Engineer: The target is an XRE family transcriptional regulator from Bacteroides heparinolyticus: MTHLKARKASNHEAFGTFLMRELSRLHIRRNDFRDVCHMSRTYLEEIKQGKGNYEVDYYEHILRAFEEFTDEEDAHRIYVEGVRLLFPGLTKKDGGQEEV

The starting nanobody is: EVQLVESGGGVVQPGGSLRLSCAASGFTLRSFRMYWYRQAAGIERELIASITINGVTSYVDSVKGRFTISRDNSENTMYLQMNSLRAEDTGLYYCAKRRRPFFLLASSPEALVDVWGQGTLVTVSS

A model of the two together, with the target as the first chain:
């Protein structure tokens, strides 16, 4: 039986594809990224495949790890795009959106 | 034990060049964003250059085009190539290791640097 708490994020396959694309675009070695994130090889593979469902804080941590690899503007763009994929209601601007 | 040791400082004429080295031990240099700072007498340390884990560099305006940060992962060493040196470049030069932000983000904001070298003196004078 799957853990019911695993329903914290959406679009996990799109996020995995996005993450791998950004790592490739920036020429980031997977081992370096895993080390910065304190991430096992298994976790990275699960995220790549759209498996697993982690807390919001952990996904934010993964996205903020790009600050170690690229400039501030690029890292901010990666963060915003990644959060929009996983949590569409969380990245909407202050008010003006009907979702949470 | 984590250590950074700077070397390559010395006396040079205006317009001259120096190459500073920062040898790291106790950690893998390529796994961290790294910095060069400098400090003139009586002034706070100034960040002058940084290099990210995957090699993206940045510089303060006063050294752009004259200084180049680089590293050699096989030697666990970072470098600062300083060209077209000026009198105002005189000071102590420090390399610095960025604190791993994962631990900081989990609890609270912290200073970005967790390890400093002892410094190497650069004197630009005729």
């Amino acid at each position: 039986m799957t853990h019911l708490k695993a329903r914290k994020a959406s679009n996990h396959e799109a996020f995995g594809t996005f993450l791998m694309r950004e790592l490739s675009r920036l020429h980031i070695r997977r081992n370096d990224f895993r080390d910065v994130c304190h991430m096992s090889r298994t976790y990275l593979e699960e995220i790549k495949q759209g498996k697993g469902n982690y807390e919001v804080d952990y996904y934010e941590h993964i996205l903020r790890a790009f600050e170690e690899f690229t400039d501030e503007e690029d890292a901010h763009r990666i963060y915003v795009e990644g959060v929009r994929l996983l949590f569409p209601g969380l990245t909407k601007k202050d008010g003006g959106q009907e979702e949470v | 034990e984590v250590q950074l040791v700077e070397s390559g400082g010395g006396v040079v004429q205006p317009g001259g060049s120096l190459r500073l080295s920062c040898a790291a031990s106790g950690f893998t240099l390529r796994s961290f964003r790294m910095y060069w700072y400098r400090q003139a007498a009586g002034i706070e340390r100034e960040l002058i250059a940084s290099i990210t884990i995957n090699g993206v560099t940045s510089y303060v305006d006063s050294v752009k085009g004259r200084f180049t940060i680089s590293r050699d992962n096989s030697e666990n060493t970072m470098y600062l190539q300083m060209n077209s040196l000026r009198a105002e470049d005189t000071g102590l030069y420090y390399c610095a290791k960025r604190r791993r932000p994962f631990f900081l983000l989990a609890s609270s904001p912290e200073a970005l640097v967790d390890v400093w070298g002892q410094g190497t003196l650069v004197t630009v004078s005729s």

Where do they meet?

Analyst: On a largely helical, acidic patch. Numbering each chain sequentially, binder T52, I53 and N54 in CDR2 gather around target E68 and F69. CDR1 reaches target D32 and E67, while CDR3 lies against H38, H61 and E68. All structures and binding outcomes here are computed, not measured.

Engineer: What does N54→R + P101→L do, across CDR2 and CDR3?

Analyst: It comes out far behind the start in the prediction. N54 originally hydrogen-bonds to the backbone of target L26 and F69, and P101 rests on target E68. The variant cannot be placed reliably; arginine may be too long for asparagine's niche.

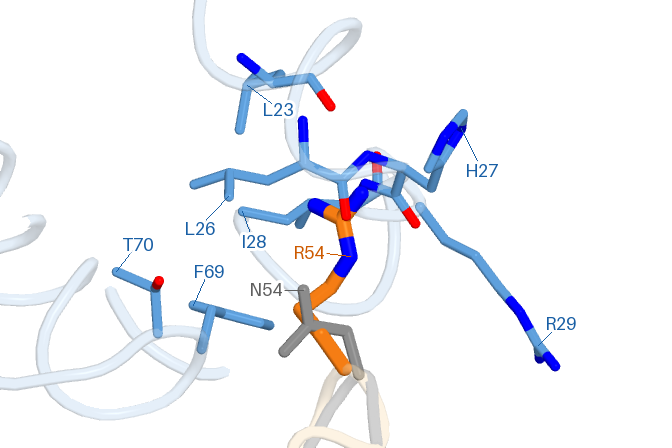
N54→R overlaid on the earlier pose near target L26 and F69, with the old side chain gray, the new orange and target residues blue. Dashes in these pictures mark polar contacts in a single prediction; a bond that most other predictions lack is treated as absent in the text.

Engineer: And I53→F + F102→D, in the same loops?

Analyst: It underperforms badly in silico, with no dependable pose. I53 normally sits against target E68 and F69, and F102 against target H38 and H61. A ring might crowd the former site, while aspartate brings negative charge toward an acidic surface.

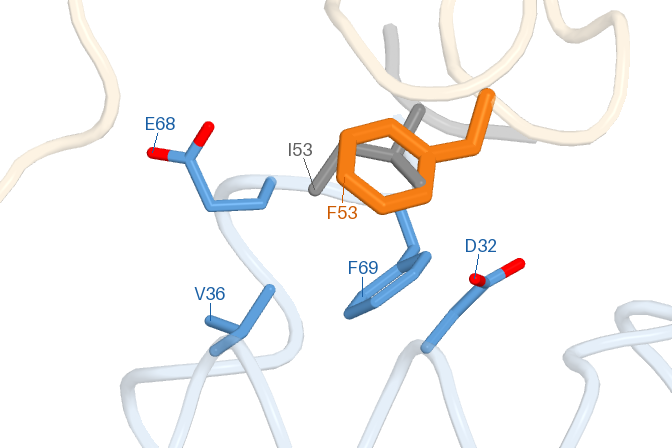
I53→F beside target E68 and F69.

Engineer: What about R98→T + R100→L in CDR3?

Analyst: That is computed to be strongly unfavorable. R98 only grazes target E67, and R100 target D35 and V36. The new pose is uncertain, but removing positive charges plausibly weakens electrostatic attraction.

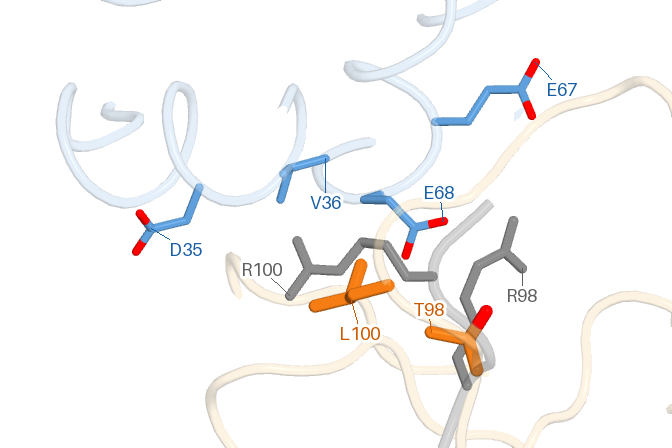
R98→T + R100→L near target D35, V36, E67 and E68.

Engineer: How does R30→H + R33→K fare in CDR1?

Analyst: It outperforms the start in silico and becomes the running best. H30 gives up a salt bridge to target D32 but removes a like charge near target R29. K33 keeps arginine's hydrogen bond to the target E67 backbone, adds one to the T70 backbone and leans on E68. Binder R98 and R100 gain salt bridges to target E67 and E68, respectively. Neither mutation is tested alone.

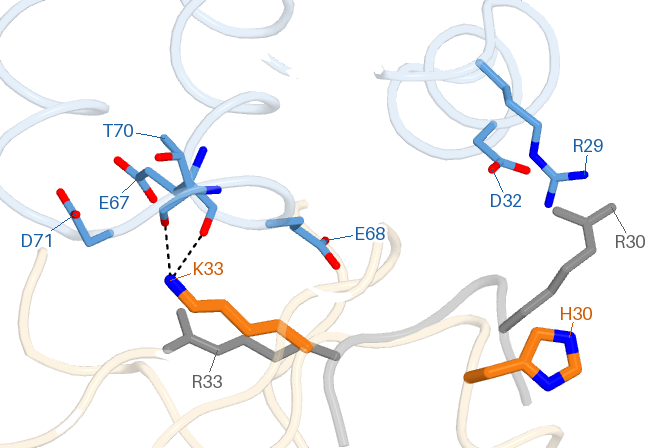
R30→H + R33→K near target R29, D32, E67 and T70.

Engineer: And S58→T + P101→G, in CDR2 and CDR3?

Analyst: The pair comes out ahead in the prediction and is carried forward. T58 settles against target D71, which serine only brushes. Position 101 makes little contact before or after, but binder R100 now presses against target E68, perhaps because glycine frees the loop.

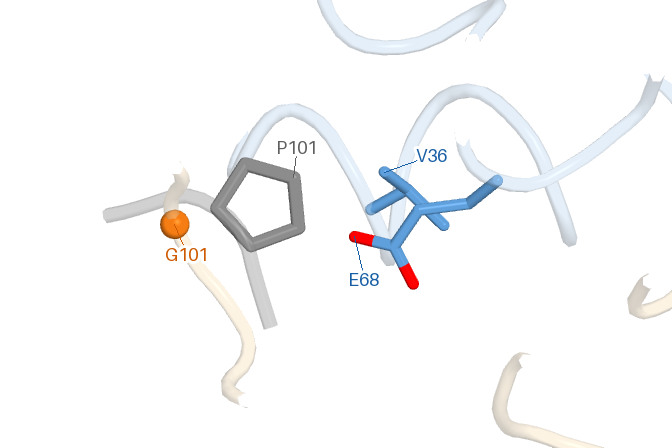
P101→G near target V36 and E68.

Engineer: What happens with T58→Q + R98→S?

Analyst: It is inferior to the running best by the score. Q58 stays on target D71 and hydrogen-bonds to the E72 backbone. However, S98 trades the salt bridge with target E67 for a hydrogen bond to E68, the pose shifts, and binder R100 loses its bridge too. Neutral contacts apparently fail to compensate.

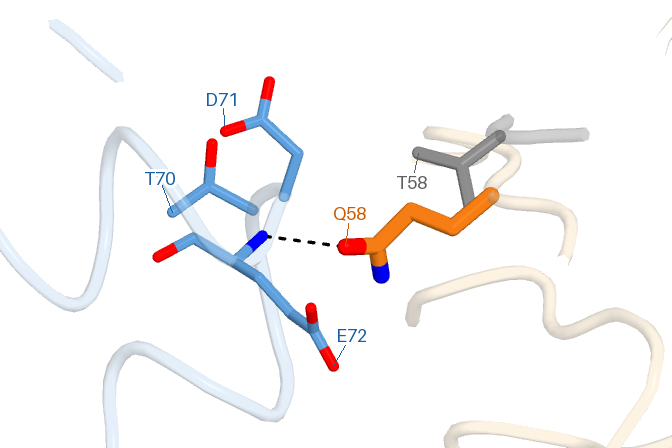
T58→Q beside target T70, D71 and E72.

Engineer: What about I53→T with CDR3's L104→Y?

Analyst: I53→T + L104→Y is expected to be a much weaker binder. T53 retains the backbone hydrogen bond with target E68 but loses isoleucine's packing against F69, suggesting that hydrophobic bulk matters. Y104 exchanges packing against target R64 for a backbone hydrogen bond.

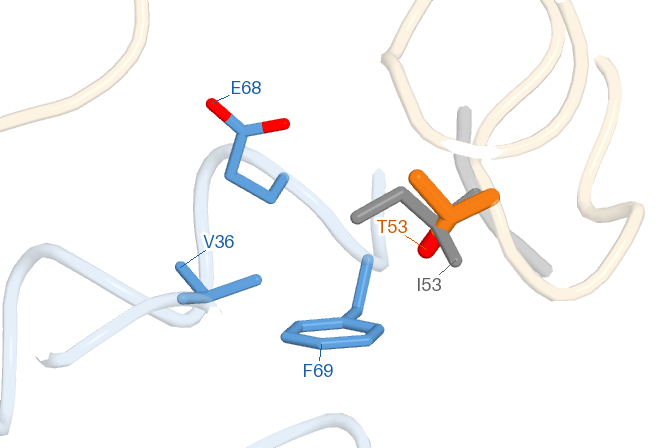
I53→T near target V36, E68 and F69.

Engineer: And R98→S + L104→Y?

Analyst: This trial falls far behind in the prediction. S98 again hydrogen-bonds to target E68, while the salt bridges from binder positions 98 and 100 vanish. Y104 hardly reaches target R64. The repeated loss points toward charge pairing being important.

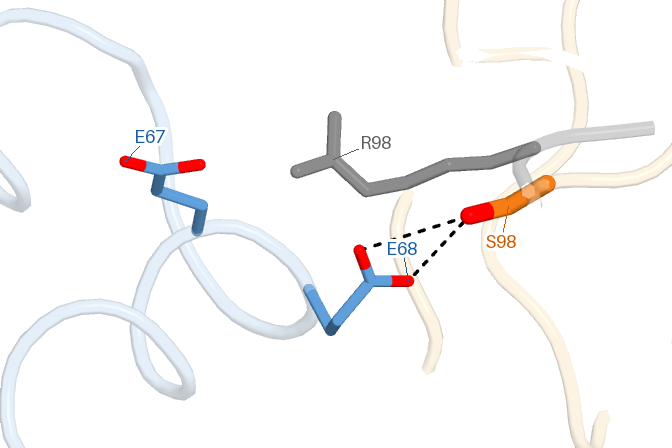
R98→S beside target E67 and E68.

Engineer: How about N54→D + L104→I?

Analyst: It is computed to be highly unfavorable, and no trustworthy pose emerges. N54 hydrogen-bonds to the target L26 backbone, and aspartate's side chain lacks that amide donor. Isoleucine's branching might also disturb leucine's fit against target R64.

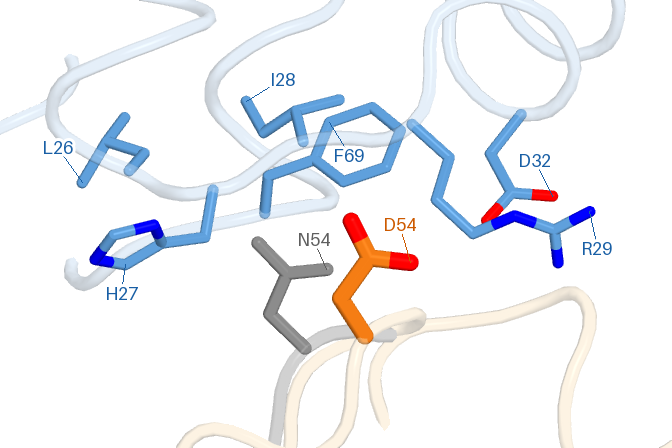
N54→D near target L26, D32 and F69.

Engineer: What does H30→R + L105→Q do, in CDR1 and CDR3?

Analyst: It is superior by the score and becomes the running best. Unlike histidine, R30 forms a salt bridge with target D32, despite nearby R29. Position 105 has no lasting contact either way, but binder F103 and L104 now engage target E67. Either mutation could contribute.

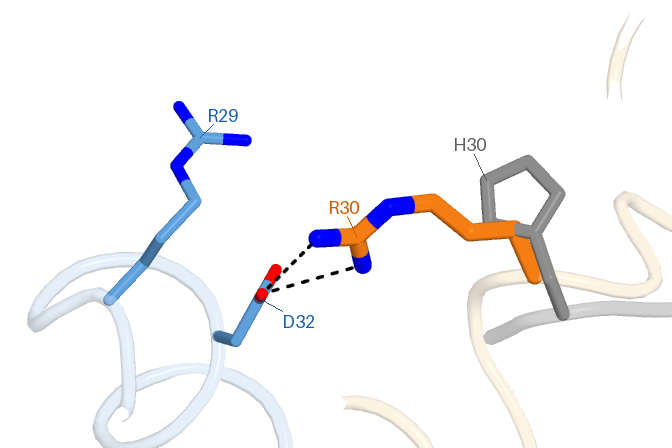
H30→R near target R29 and D32.

Engineer: And R100→S + F103→R, both in CDR3?

Analyst: The variant underperforms by a wide margin in silico. S100 loses arginine's packing against target V36 and its salt bridge to E68. F103 lies against target R64 and E67, whereas R103 only skims E67. Positive charge seems useful only when suitably placed.

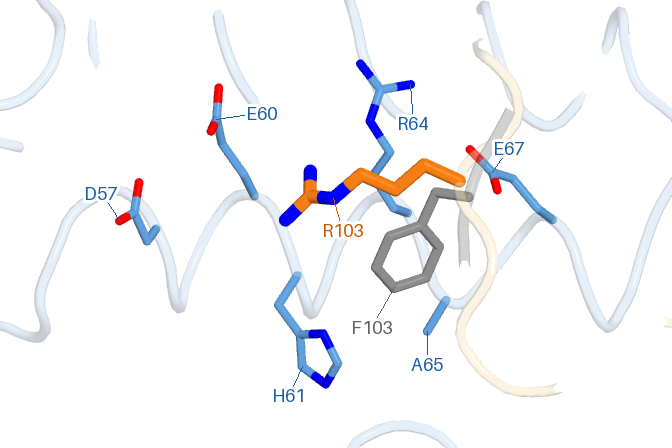
F103→R near target H61, R64 and E67.

Engineer: What about R30→Y + N54→Y?

Analyst: A weaker binder is expected. Y30 forfeits the bridge to target D32. Y54 contacts target I28, R29, D32 and F69, but lacks asparagine's hydrogen bonds to the L26 and F69 backbones. The pose shifts, and binder K33 and T58 lose contacts, which may offset those gains.

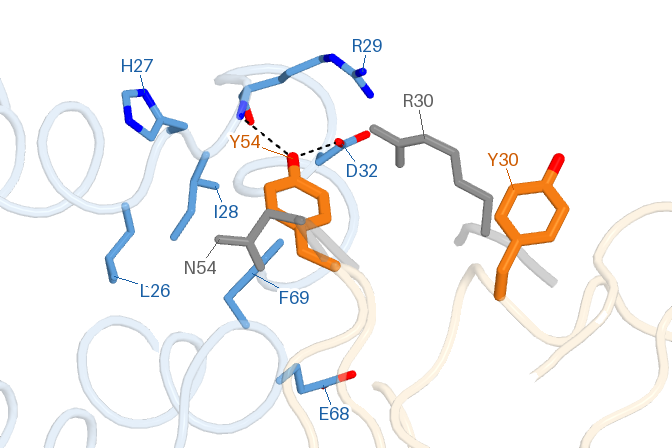
R30→Y + N54→Y near target I28, R29, D32 and F69.

Engineer: How does R100→F + L104→I fare?

Analyst: It is far inferior by the score. F100 still rests on target V36 but cannot form the salt bridge to E68. I104 loses leucine's hold on target E67 and E72. Hydrophobicity alone appears insufficient here.

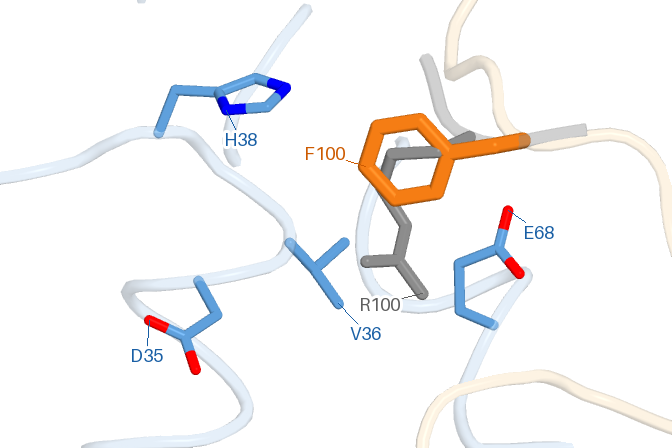
R100→F near target V36 and E68.

Engineer: And R98→P + G101→F?

Analyst: The prediction puts it far behind. Proline abandons arginine's contacts with target E67 and E68. F101 gains packing against target H61, but the pose moves, and binder K33 and N54 lose hydrogen bonds to the target backbone. Both mutations could restrict the loop's shape.

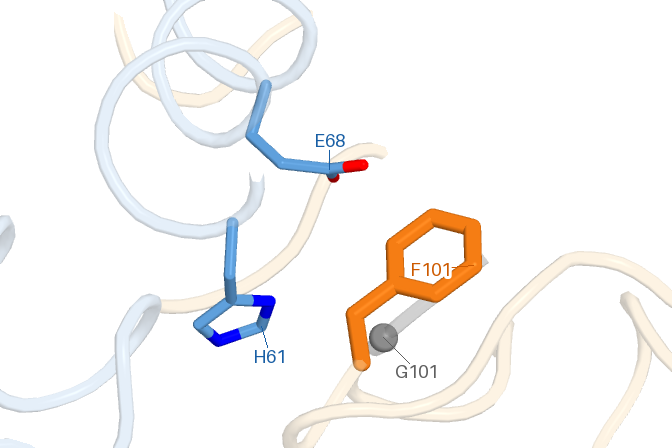
G101→F near target H61 and E68.

Engineer: What happens with I53→Y + L104→I?

Analyst: It underperforms heavily in silico and has no reliable placement. I53 fits among target D32, E68 and F69, where tyrosine may be too large. Binder L104's contacts with target E67 and E72 are also at stake.

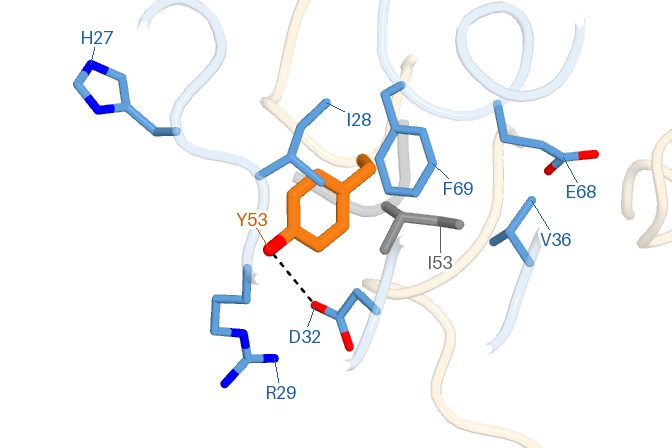
I53→Y near target D32, V36, E68 and F69.

Engineer: And I53→Y + R99→V?

Analyst: Again a much weaker binder is expected, with an unresolved pose. R99, in CDR3, only brushes target E68. The shared tyrosine is suspect, although losing a positive charge could also matter.

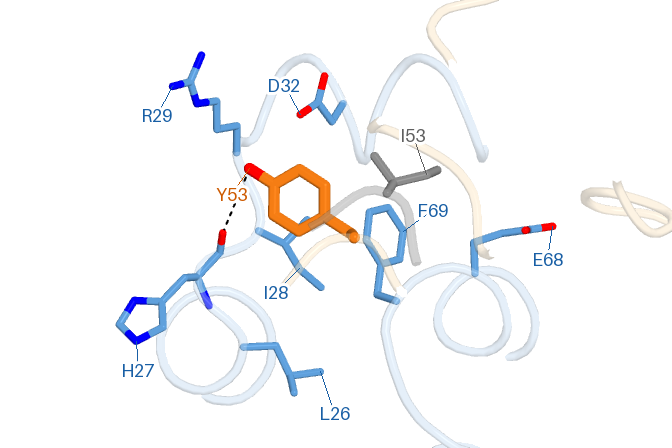
I53→Y near target I28, D32, E68 and F69.

Engineer: What about F102→Y + F103→G?

Analyst: It comes out about level in the prediction, so the running best stays. Y102 lies against target H61, where phenylalanine only grazes E67. G103 loses the packing against target R64 and E67, and binder L104 also lets go of E67. The contacts do not readily explain the tie.

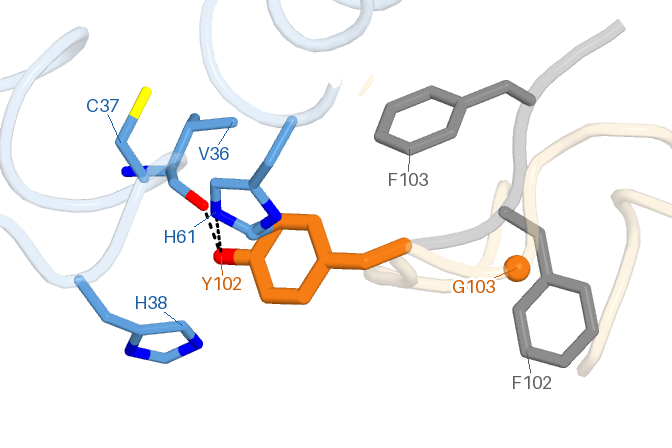
F102→Y + F103→G near target H38 and H61, with the old binder overlaid on the new pose.

Engineer: Which design ranks highest overall?

Analyst: The one carrying R33→K + S58→T + P101→G + L105→Q, with R30 restored. It far outperforms the start in silico, and its interface is confidently modelled: EVQLVESGGGVVQPGGSLRLSCAASGFTLRSFKMYWYRQAAGIERELIASITINGVTTYVDSVKGRFTISRDNSENTMYLQMNSLRAEDTGLYYCAKRRRGFFLQASSPEALVDVWGQGTLVTVSS

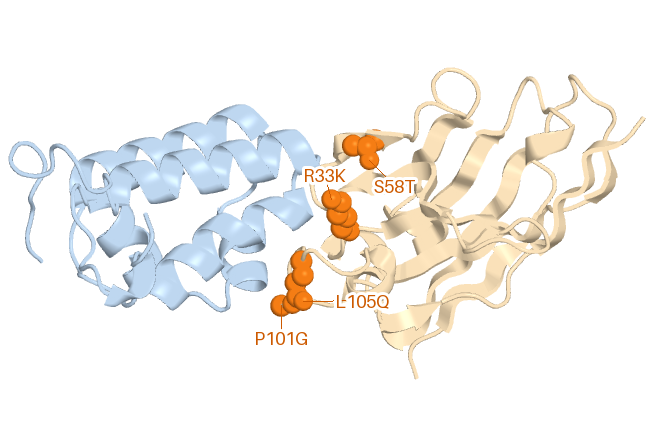
The final complex, with the target pale blue, the binder pale orange and side chains that differ from the start as orange spheres.

Engineer: What does this target want from a binder?

Analyst: The predictions favor well-placed positive charges: binder R98 against target E67, R100 against target E68, and R30 against target D32. They also favor hydrogen bonds to the target backbone from binder K33, T52 and N54, with I53 as a medium-sized hydrophobe against target F69. Around that core, the preferred design has T58 on target D71, a flexible G101, and L104 along target E67 and E72. Binder positions 102 and 103 tolerate some changes.

Because the mutations come in pairs, individual preferences remain inferences. Still, the predictions argue against removing the binder's arginines at 98 or 100, putting an aromatic or small polar residue at 53, giving 54 charge or bulk, or exchanging L104 for isoleucine or tyrosine.